# Editing an antibody Fv against a Ferrovibrio copper-binding protein

The target was a copper-binding protein from Ferrovibrio sp.

Target sequence: MKKLILATALFLALGGTGLDAFAQMMGKGEGEIRKVDKEASKITIKHGPIEGMDMPGMTMVFQVRDPGLLDKAKVGETVNFTVTKDSGAMVVTSVEPKK

Starting Fv, numbered sequentially along each chain: VH: EVKLLESGGGLVQPGGSQKLSCAASGFTFSKYDMSWVRQAPGKGLEWIGEINVDGSRTNYTPSLKDKFIISRDNAKNTLYLQMSKVRSEDTALYYCARMLVDELDYWGQGTTLTVSS VL: DIVMTQAAFSNPVTLGTSASISCRSSKSLVNYDGRTQLYWYLQKPGQSPQLLIYQLSNRASGVPDRFSSSGSGTDFTLRISRVEAEDVGVYYCAQAFDLIITFGGGTKLEIK

A model of the two together, with the target as the first chain:
Amino acid sequence: MKKLILATALFLALGGTGLDAFAQMMGKGEGEIRKVDKEASKITIKHGPIEGMDMPGMTMVFQVRDPGLLDKAKVGETVNFTVTKDSGAMVVTSVEPKK
Amino acid sequence: EVKLLESGGGLVQPGGSQKLSCAASGFTFSKYDMSWVRQAPGKGLEWIGEINVDGSRTNYTPSLKDKFIISRDNAKNTLYLQMSKVRSEDTALYYCARMLVDELDYWGQGTTLTVSS
Amino acid sequence: DIVMTQAAFSNPVTLGTSASISCRSSKSLVNYDGRTQLYWYLQKPGQSPQLLIYQLSNRASGVPDRFSSSGSGTDFTLRISRVEAEDVGVYYCAQAFDLIITFGGGTKLEIK
């Protein structure tokens, strides 16, 4: 995103609303890995509320686009994770062990 | 073979306290969330609550959360249920159950708590 | 709290015929991933409960295919084809939508 041009010309029409929409698509959560399906590129997480997405605690199946994330994920592990909404799917973008 | 064995039931006076235990074997206990469920005589099933794999999170049926404390000792493969200020309506068969994802896929035989007068 | 409602008794059935057990939830059990968080348990006389169905329609390991479950987000049916004597017991539906599990009151399967 070009700071100089988009900030000036598009802020009145596009930039502000577009940036707010992108920010609302990102979430942060804490949960427990319950299943890893490498063939389907999916991860099941039993999680608390997801910050940034108005989602309560539940168990949910997420898409994963990074195969390396699936290779590191371990069932029964408590994690902090990030998630985005991409083309109508909920996609986990990072997973880190919770201390 | 997955086994869950509850103990610690028996006769308790109203207002008393009791701690139930559930011994687990045949699976890696520390990798599963666990639940307690009770069943009063002639009544249906009532979920009490759950505890996650490391004990850092518990959830309870809202009406029961001030009465029960769920804990676990992963080194001993044991789940616990602490009860306080018991009343006659706490007379029930108490089950422990393993949670695979959200389903209760294995249940113990239960231990009976009887609250006398 | 999500309330799960079942009739206490099924319509009596003849052995070898079909039975249906209804369950209703006070709110939709469809979560954000499109799966329905509905569960069925059977408690045979004198036994602990056992898992039959998870996430609306998936049979647990060892459950015969004559057991099936379907429904909407709030109205659910467990169907038992070719009822056998060993199917006698109390059937509980349950929800696990938001990390709180709620059982229905249970439906006793009756055989004529």

All structures and outcomes were computed rather than measured, with each effect derived by comparing predicted interfaces.

## 1. VH Leu100→Asp

With VH Leu100→Asp in CDR-H3, the mutant scored about level with the starting design. Leucine's backbone had hydrogen-bonded to target Arg34, whereas aspartate made no lasting contact, and VH Arg57 lost its salt bridge to target Glu32. These losses apparently cost little, and the start remained the working design.

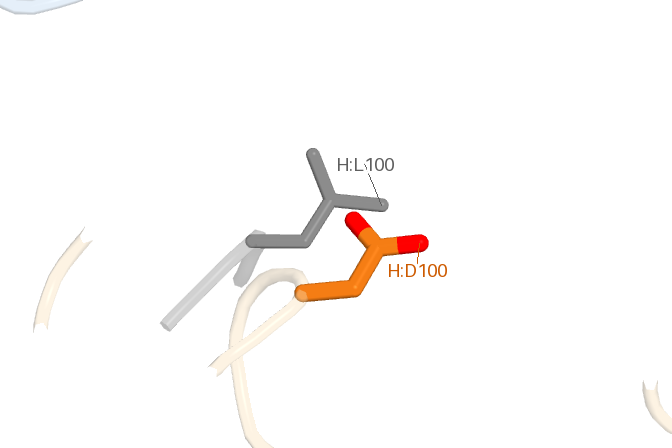
VH Leu100→Asp, with no target residue near enough to draw; close-ups show old side chains in gray, new ones in orange and target residues in blue. Each close-up shows one of several predicted models, with close polar atoms joined by dashes; the description keeps to bonds found in a majority of the models.

## 2. VH Asn52→Gly and Val53→Ala

VH Asn52→Gly and Val53→Ala, both in CDR-H2, were predicted to improve binding. Position 52 still only grazed target Glu32. Valine had packed against that glutamate, while alanine hydrogen-bonded to it through the backbone and rested on target Gly76. VH Asp33 gained a salt bridge to target Arg34 and VH Asp54 a hydrogen bond to target Thr78, though VH Val101 stopped packing on Arg34. Smaller side chains probably let the loop settle closer to the target's strands. This became the working design.

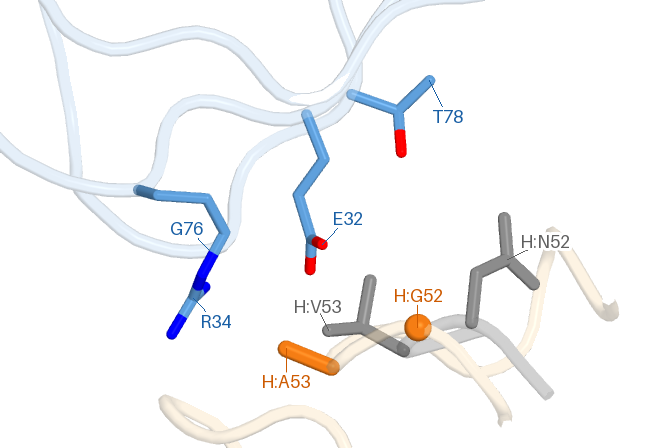
VH Asn52→Gly and Val53→Ala with target Glu32, Arg34, Gly76 and Thr78.

## 3. VL Asp98→Asn

VL Asp98→Asn weakened the modelled interaction and was dropped. The edit removed a charge from CDR-L3, but both residues merely brushed target Gly57, so the contacts offered no explanation.

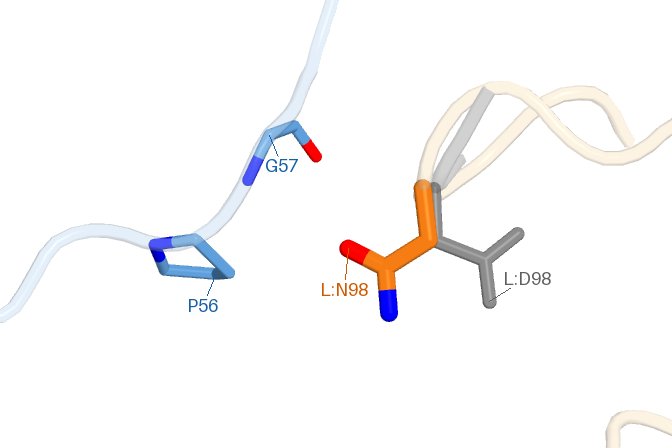
VL Asp98→Asn with target Pro56 and Gly57.

## 4. VH Gly52→Thr and Asp102→Glu

The mutant carrying VH Gly52→Thr and Asp102→Glu was predicted to bind far worse. In CDR-H3, aspartate had formed a salt bridge with target Lys46 and a hydrogen bond with target Thr59; glutamate, one carbon longer, kept only the packing on Thr59. Threonine packed against target Glu32, while VH Ala53 left target Gly76 and VH Arg57 lost its bridge to Glu32. A misplaced carboxylate or a crowded CDR-H2 could have been responsible, and neither edit was kept.

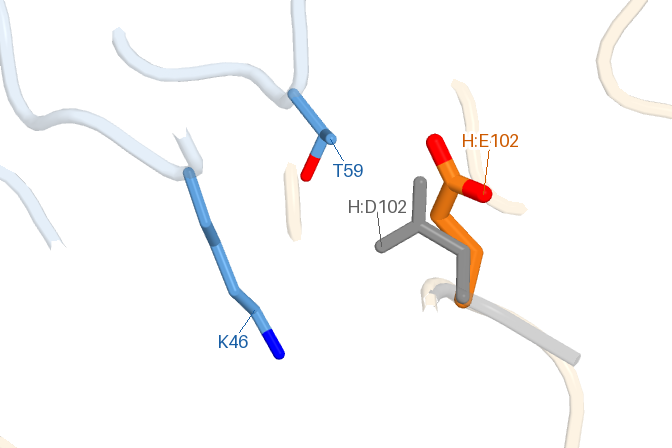
VH Asp102→Glu with target Lys46 and Thr59.

## 5. VH Ser56→Phe and VL Leu99→Phe

VH Ser56→Phe with VL Leu99→Phe scored far below the working design and was discarded. Serine, in CDR-H2, had hydrogen-bonded to target Thr78, and leucine, in CDR-L3, had lain against target Lys46, Gly57 and Met58. The mutant could not be placed reliably, so a lost hydroxyl or overly bulky rings were only possible causes.

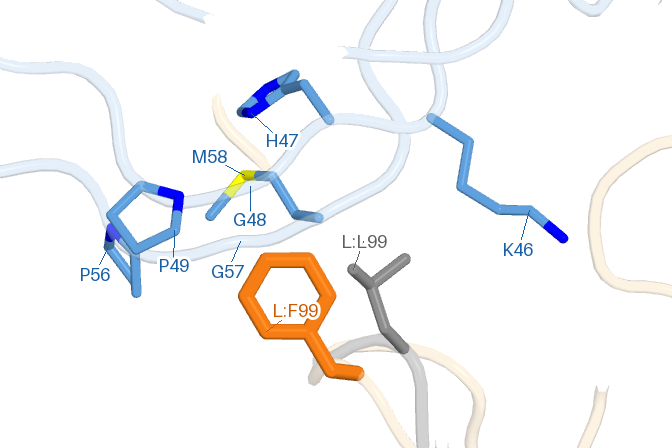
VL Leu99→Phe laid onto the earlier design's pose, with target Lys46, His47, Gly57 and Met58.

## 6. VH Asp33→Lys and VL Asp33→Trp

VH Asp33→Lys and VL Asp33→Trp together were predicted to impair binding severely, and were rejected. The CDR-H1 aspartate had paired with target Arg34 and Lys46, where lysine would face like charges. The CDR-L1 aspartate had packed on target Met60 and hydrogen-bonded to the backbone of target Val61, a role tryptophan might struggle to fill. With no dependable pose, both explanations remained conjecture.

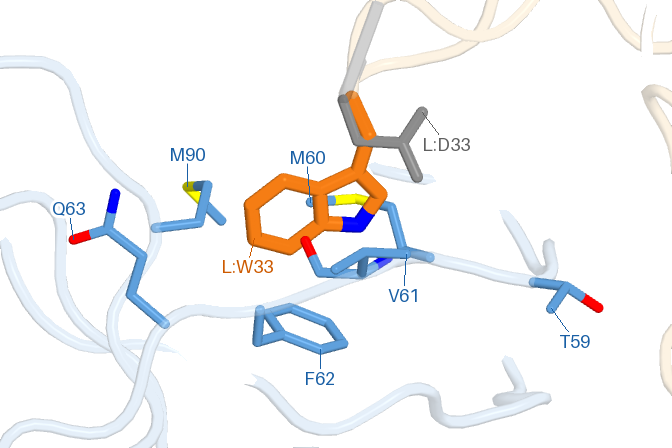
VL Asp33→Trp laid onto the earlier design's pose, with target Thr59, Met60 and Val61.

## 7. VH Gly52→Asn and VL Tyr32→Pro

Combining VH Gly52→Asn with VL Tyr32→Pro made the modelled interaction much weaker. In CDR-L1, proline still touched target Met55, Met58 and Met60, although it offered them less surface than tyrosine. Asparagine skimmed target Glu32 and Thr78, and the links from VH Ser56 to Thr78 and VH Arg57 to Glu32 disappeared. Either loop may have suffered, and the working design stood.

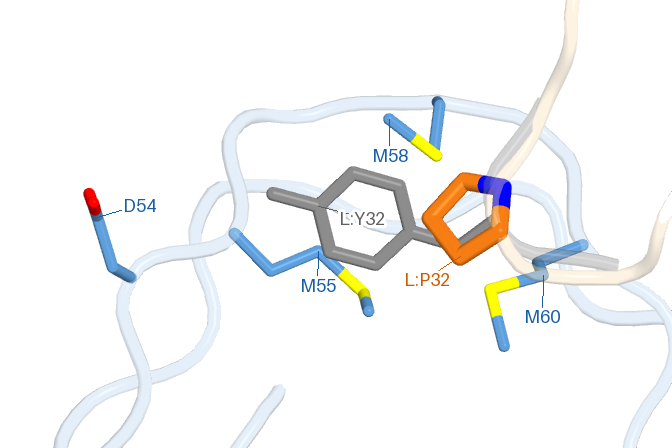
VL Tyr32→Pro with target Met55, Met58 and Met60.

## 8. VH Asp33→Tyr and VL Tyr32→Gln

The pair VH Asp33→Tyr and VL Tyr32→Gln was predicted to bind worse and was set aside. The new tyrosine traded aspartate's salt bridges for packing on target Glu32, Arg34 and Lys46. Glutamine retained target Met55 and Met60 but lost Met58, plausibly because a polar amide suits methionines less well than a ring. Nearby, VH Arg57 switched from target Glu32 to Glu30 and VH Ser56 released target Thr78, further obscuring the cause.

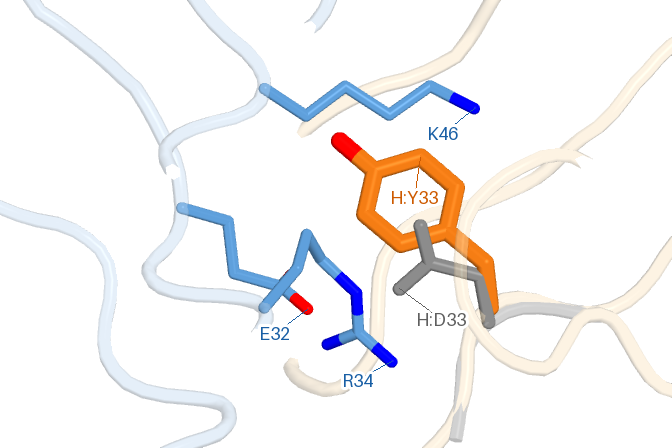
VH Asp33→Tyr with target Glu32, Arg34 and Lys46.

## 9. VL Tyr32→Phe and Leu99→Met

VL Tyr32→Phe plus Leu99→Met scored below the working design and went no further. Phenylalanine kept tyrosine's methionine partners, and the new methionine packed on target Lys46, Gly57 and Met58 as leucine had. The contacts did not explain the decline, though the hydroxyl or leucine's branched shape may have mattered.

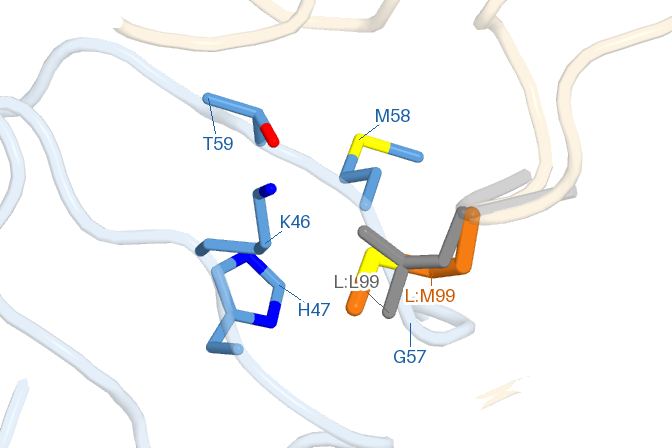
VL Leu99→Met with target Lys46, Gly57 and Met58.

## 10. VH Val101→Ile and VL Arg35→Met

Predicted binding hardly moved with VH Val101→Ile and VL Arg35→Met. Isoleucine preserved valine's backbone hydrogen bond to target Lys46 and added packing on target Arg34. In CDR-L1, methionine gave up arginine's hydrogen bond to the target Thr59 backbone and its packing on target Val61. The effects may have cancelled or both been small, and neither edit was retained.

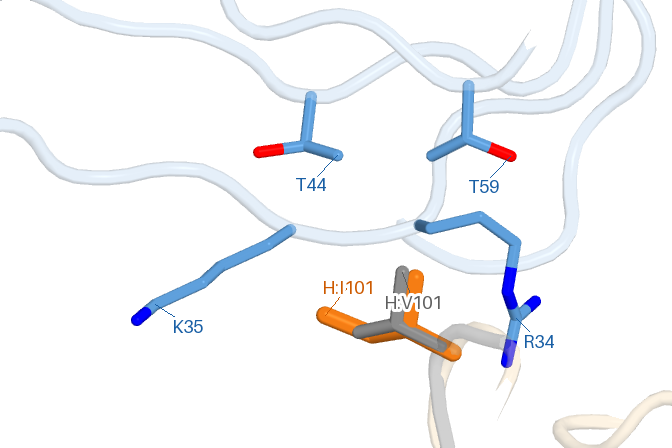
VH Val101→Ile with target Arg34, Lys35, Thr44 and Thr59.

## 11. VH Leu100→Glu and VL Asp98→Asn

VH Leu100→Glu with VL Asp98→Asn strengthened the modelled interaction, giving a new working design. Glutamate kept the backbone hydrogen bond to target Arg34, and asparagine lightly touched target Pro56 and Met58 as well as Gly57. Since the VL edit alone had scored worse, the gain seemed to need the glutamate, alone or in combination. No new salt bridge accounted for it, and aspartate at VH 100 had been neutral in the starting design, so charge alone was an unconvincing explanation.

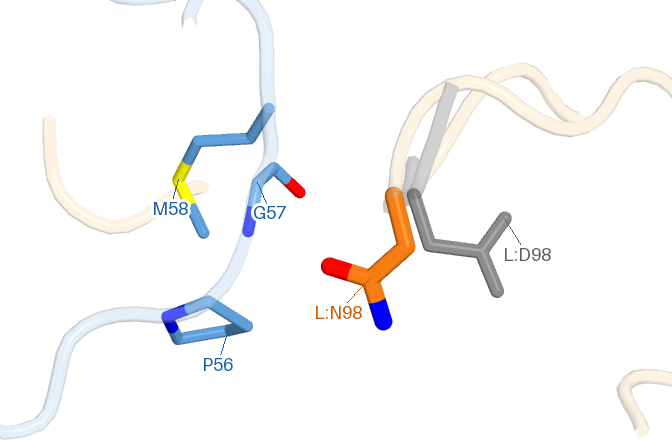
VL Asp98→Asn with target Pro56, Gly57 and Met58.

## 12. VL Arg35→Asn

VL Arg35→Asn left predicted binding essentially unchanged and was not adopted. Asparagine lost the hydrogen bond to the target Thr59 backbone and only just reached target Val61, against which VL Asp33 now packed. Together with the earlier methionine, this suggested that the arginine was dispensable.

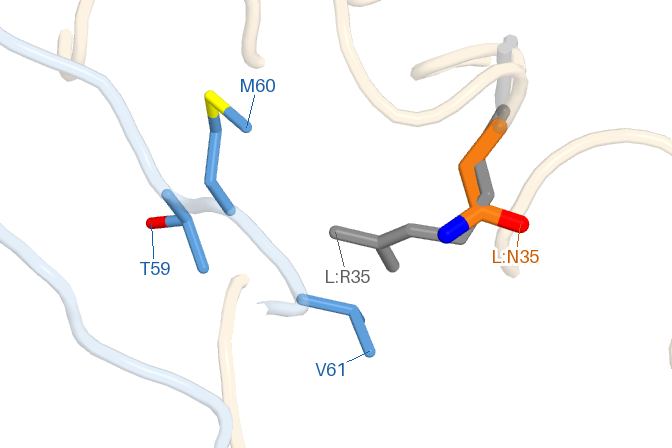
VL Arg35→Asn with target Thr59, Met60 and Val61.

## 13. VH Asp33→Leu and Met99→Phe

The VH Asp33→Leu and Met99→Phe mutant scored on a par with the working design, which stayed in place. Leucine packed on target Glu32, Arg34 and Lys46, while CDR-H3 position 99 remained at the fringe of Arg34 and Lys46. VH Arg57 again exchanged Glu32 for target Glu30. Aspartate's salt bridges thus looked replaceable, perhaps because its charge had also lain uncomfortably near Glu32.

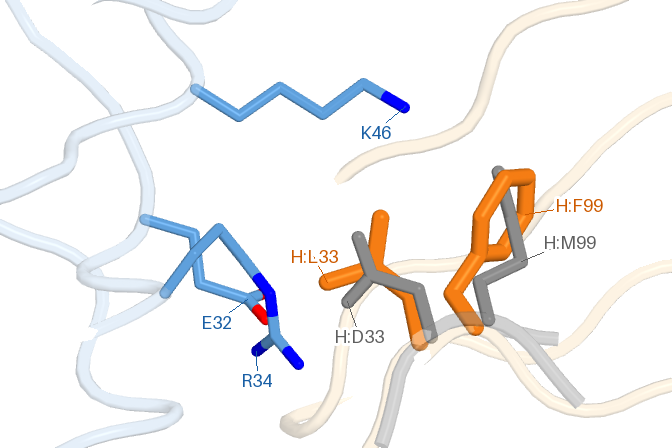
VH Asp33→Leu and Met99→Phe with target Glu32, Arg34 and Lys46.

## 14. VH Lys31→Arg

VH Lys31→Arg made no appreciable difference to the modelled interaction and was not carried forward. Both residues hydrogen-bonded to target Arg34 through the CDR-H1 backbone, which a conservative swap would be expected to preserve.

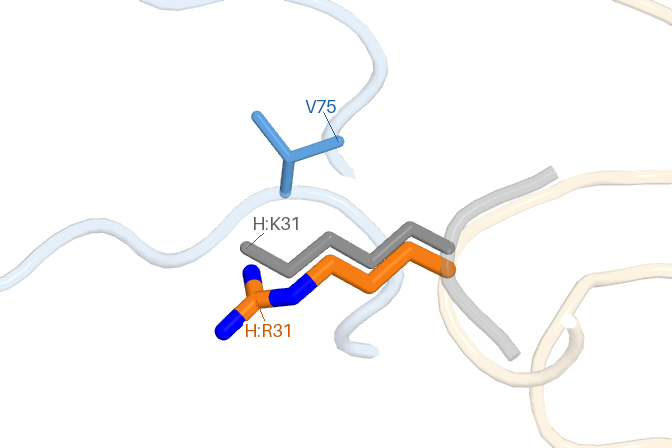
VH Lys31→Arg with target Val75.

## 15. VH Tyr32→Glu and Gly52→Asn

VH Tyr32→Glu and Gly52→Asn were predicted to impair binding and were left behind. In CDR-H1, glutamate formed a salt bridge with target Arg34, which tyrosine had scarcely contacted. Asparagine again brushed target Glu32 and Thr78, and VH Arg57 lost its bridge to Glu32. Every mutant restoring a side chain at VH 52 had scored lower, suggesting a preference for glycine, although each carried another edit.

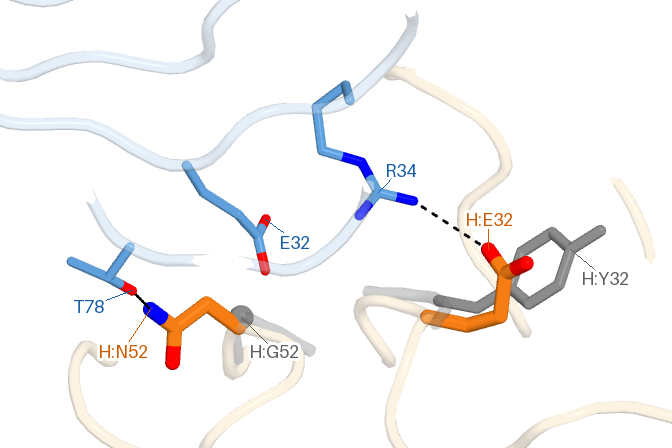
VH Tyr32→Glu and Gly52→Asn with target Glu32, Arg34 and Thr78.

## 16. VH Asp33→Pro

With VH Asp33→Pro, the Fv was predicted to bind better, and the edit was kept. Proline retained the packing on target Arg34 while shedding both aspartate's salt bridges and its like-charge contact with target Glu32. VH Glu50 now bridged to Arg34 and packed on target Lys46. This came despite VH Lys31 losing its hydrogen bond to Arg34, VH Arg57 losing its bridge to Glu32, and VH Asp54 approaching that glutamate. A compact, neutral ring may have relieved repulsion while letting Glu50 take over the charge pairing.

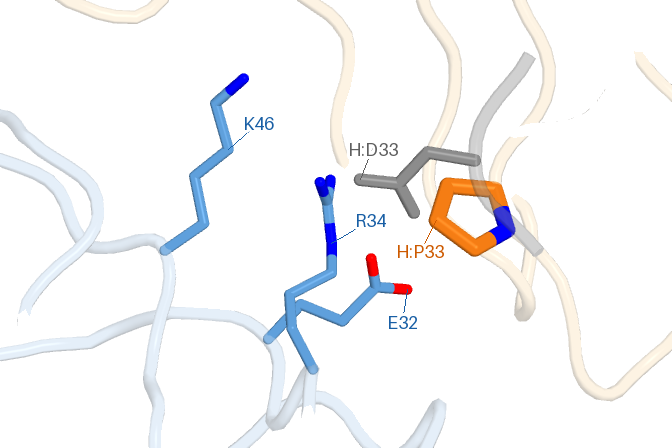
VH Asp33→Pro with target Glu32, Arg34 and Lys46.

## What the target wants from a binder

The best design was mutant 16, carrying VH Asp33→Pro, Asn52→Gly, Val53→Ala and Leu100→Glu, plus VL Asp98→Asn. It scored far above the start, with a confidently modelled interface.

Final sequence: VH: EVKLLESGGGLVQPGGSQKLSCAASGFTFSKYPMSWVRQAPGKGLEWIGEIGADGSRTNYTPSLKDKFIISRDNAKNTLYLQMSKVRSEDTALYYCARMEVDELDYWGQGTTLTVSS VL: DIVMTQAAFSNPVTLGTSASISCRSSKSLVNYDGRTQLYWYLQKPGQSPQLLIYQLSNRASGVPDRFSSSGSGTDFTLRISRVEAEDVGVYYCAQAFNLIITFGGGTKLEIK

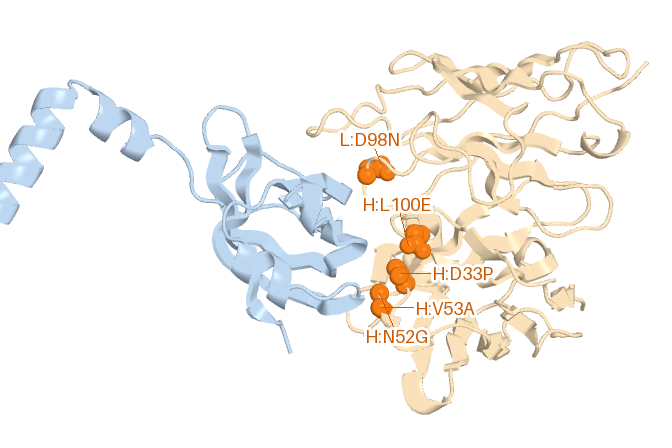
The whole final complex, with the target pale blue, the binder pale orange and side chains that differ from the start as orange spheres.

The predictions favored meeting target Arg34 and Lys46 with well-placed carboxylates, VH Glu50 and Asp102, beside a compact proline at VH 33. They favored small residues at VH 52 and 53 against target Glu32 and Gly76, with polar VH Asp54 and Ser56 holding target Thr78 and VH Arg57 pairing with target Glu30. The target's methionines were best served by VL Tyr32 and Leu99, while VL Asn31 and Asp33 hydrogen-bonded to the backbone of target Thr59 and Val61. VH Glu100 helped alongside VL Asn98 for unclear reasons, and VH 31 and VL 35 tolerated the changes tried.

The predictions argued against enlarging VH 52, lengthening VH Asp102, putting lysine at VH 33, replacing VL Tyr32, or adding bulky rings at VH 56, VL 33 or VL 99. Each of these cautions came from paired edits, so none was established alone.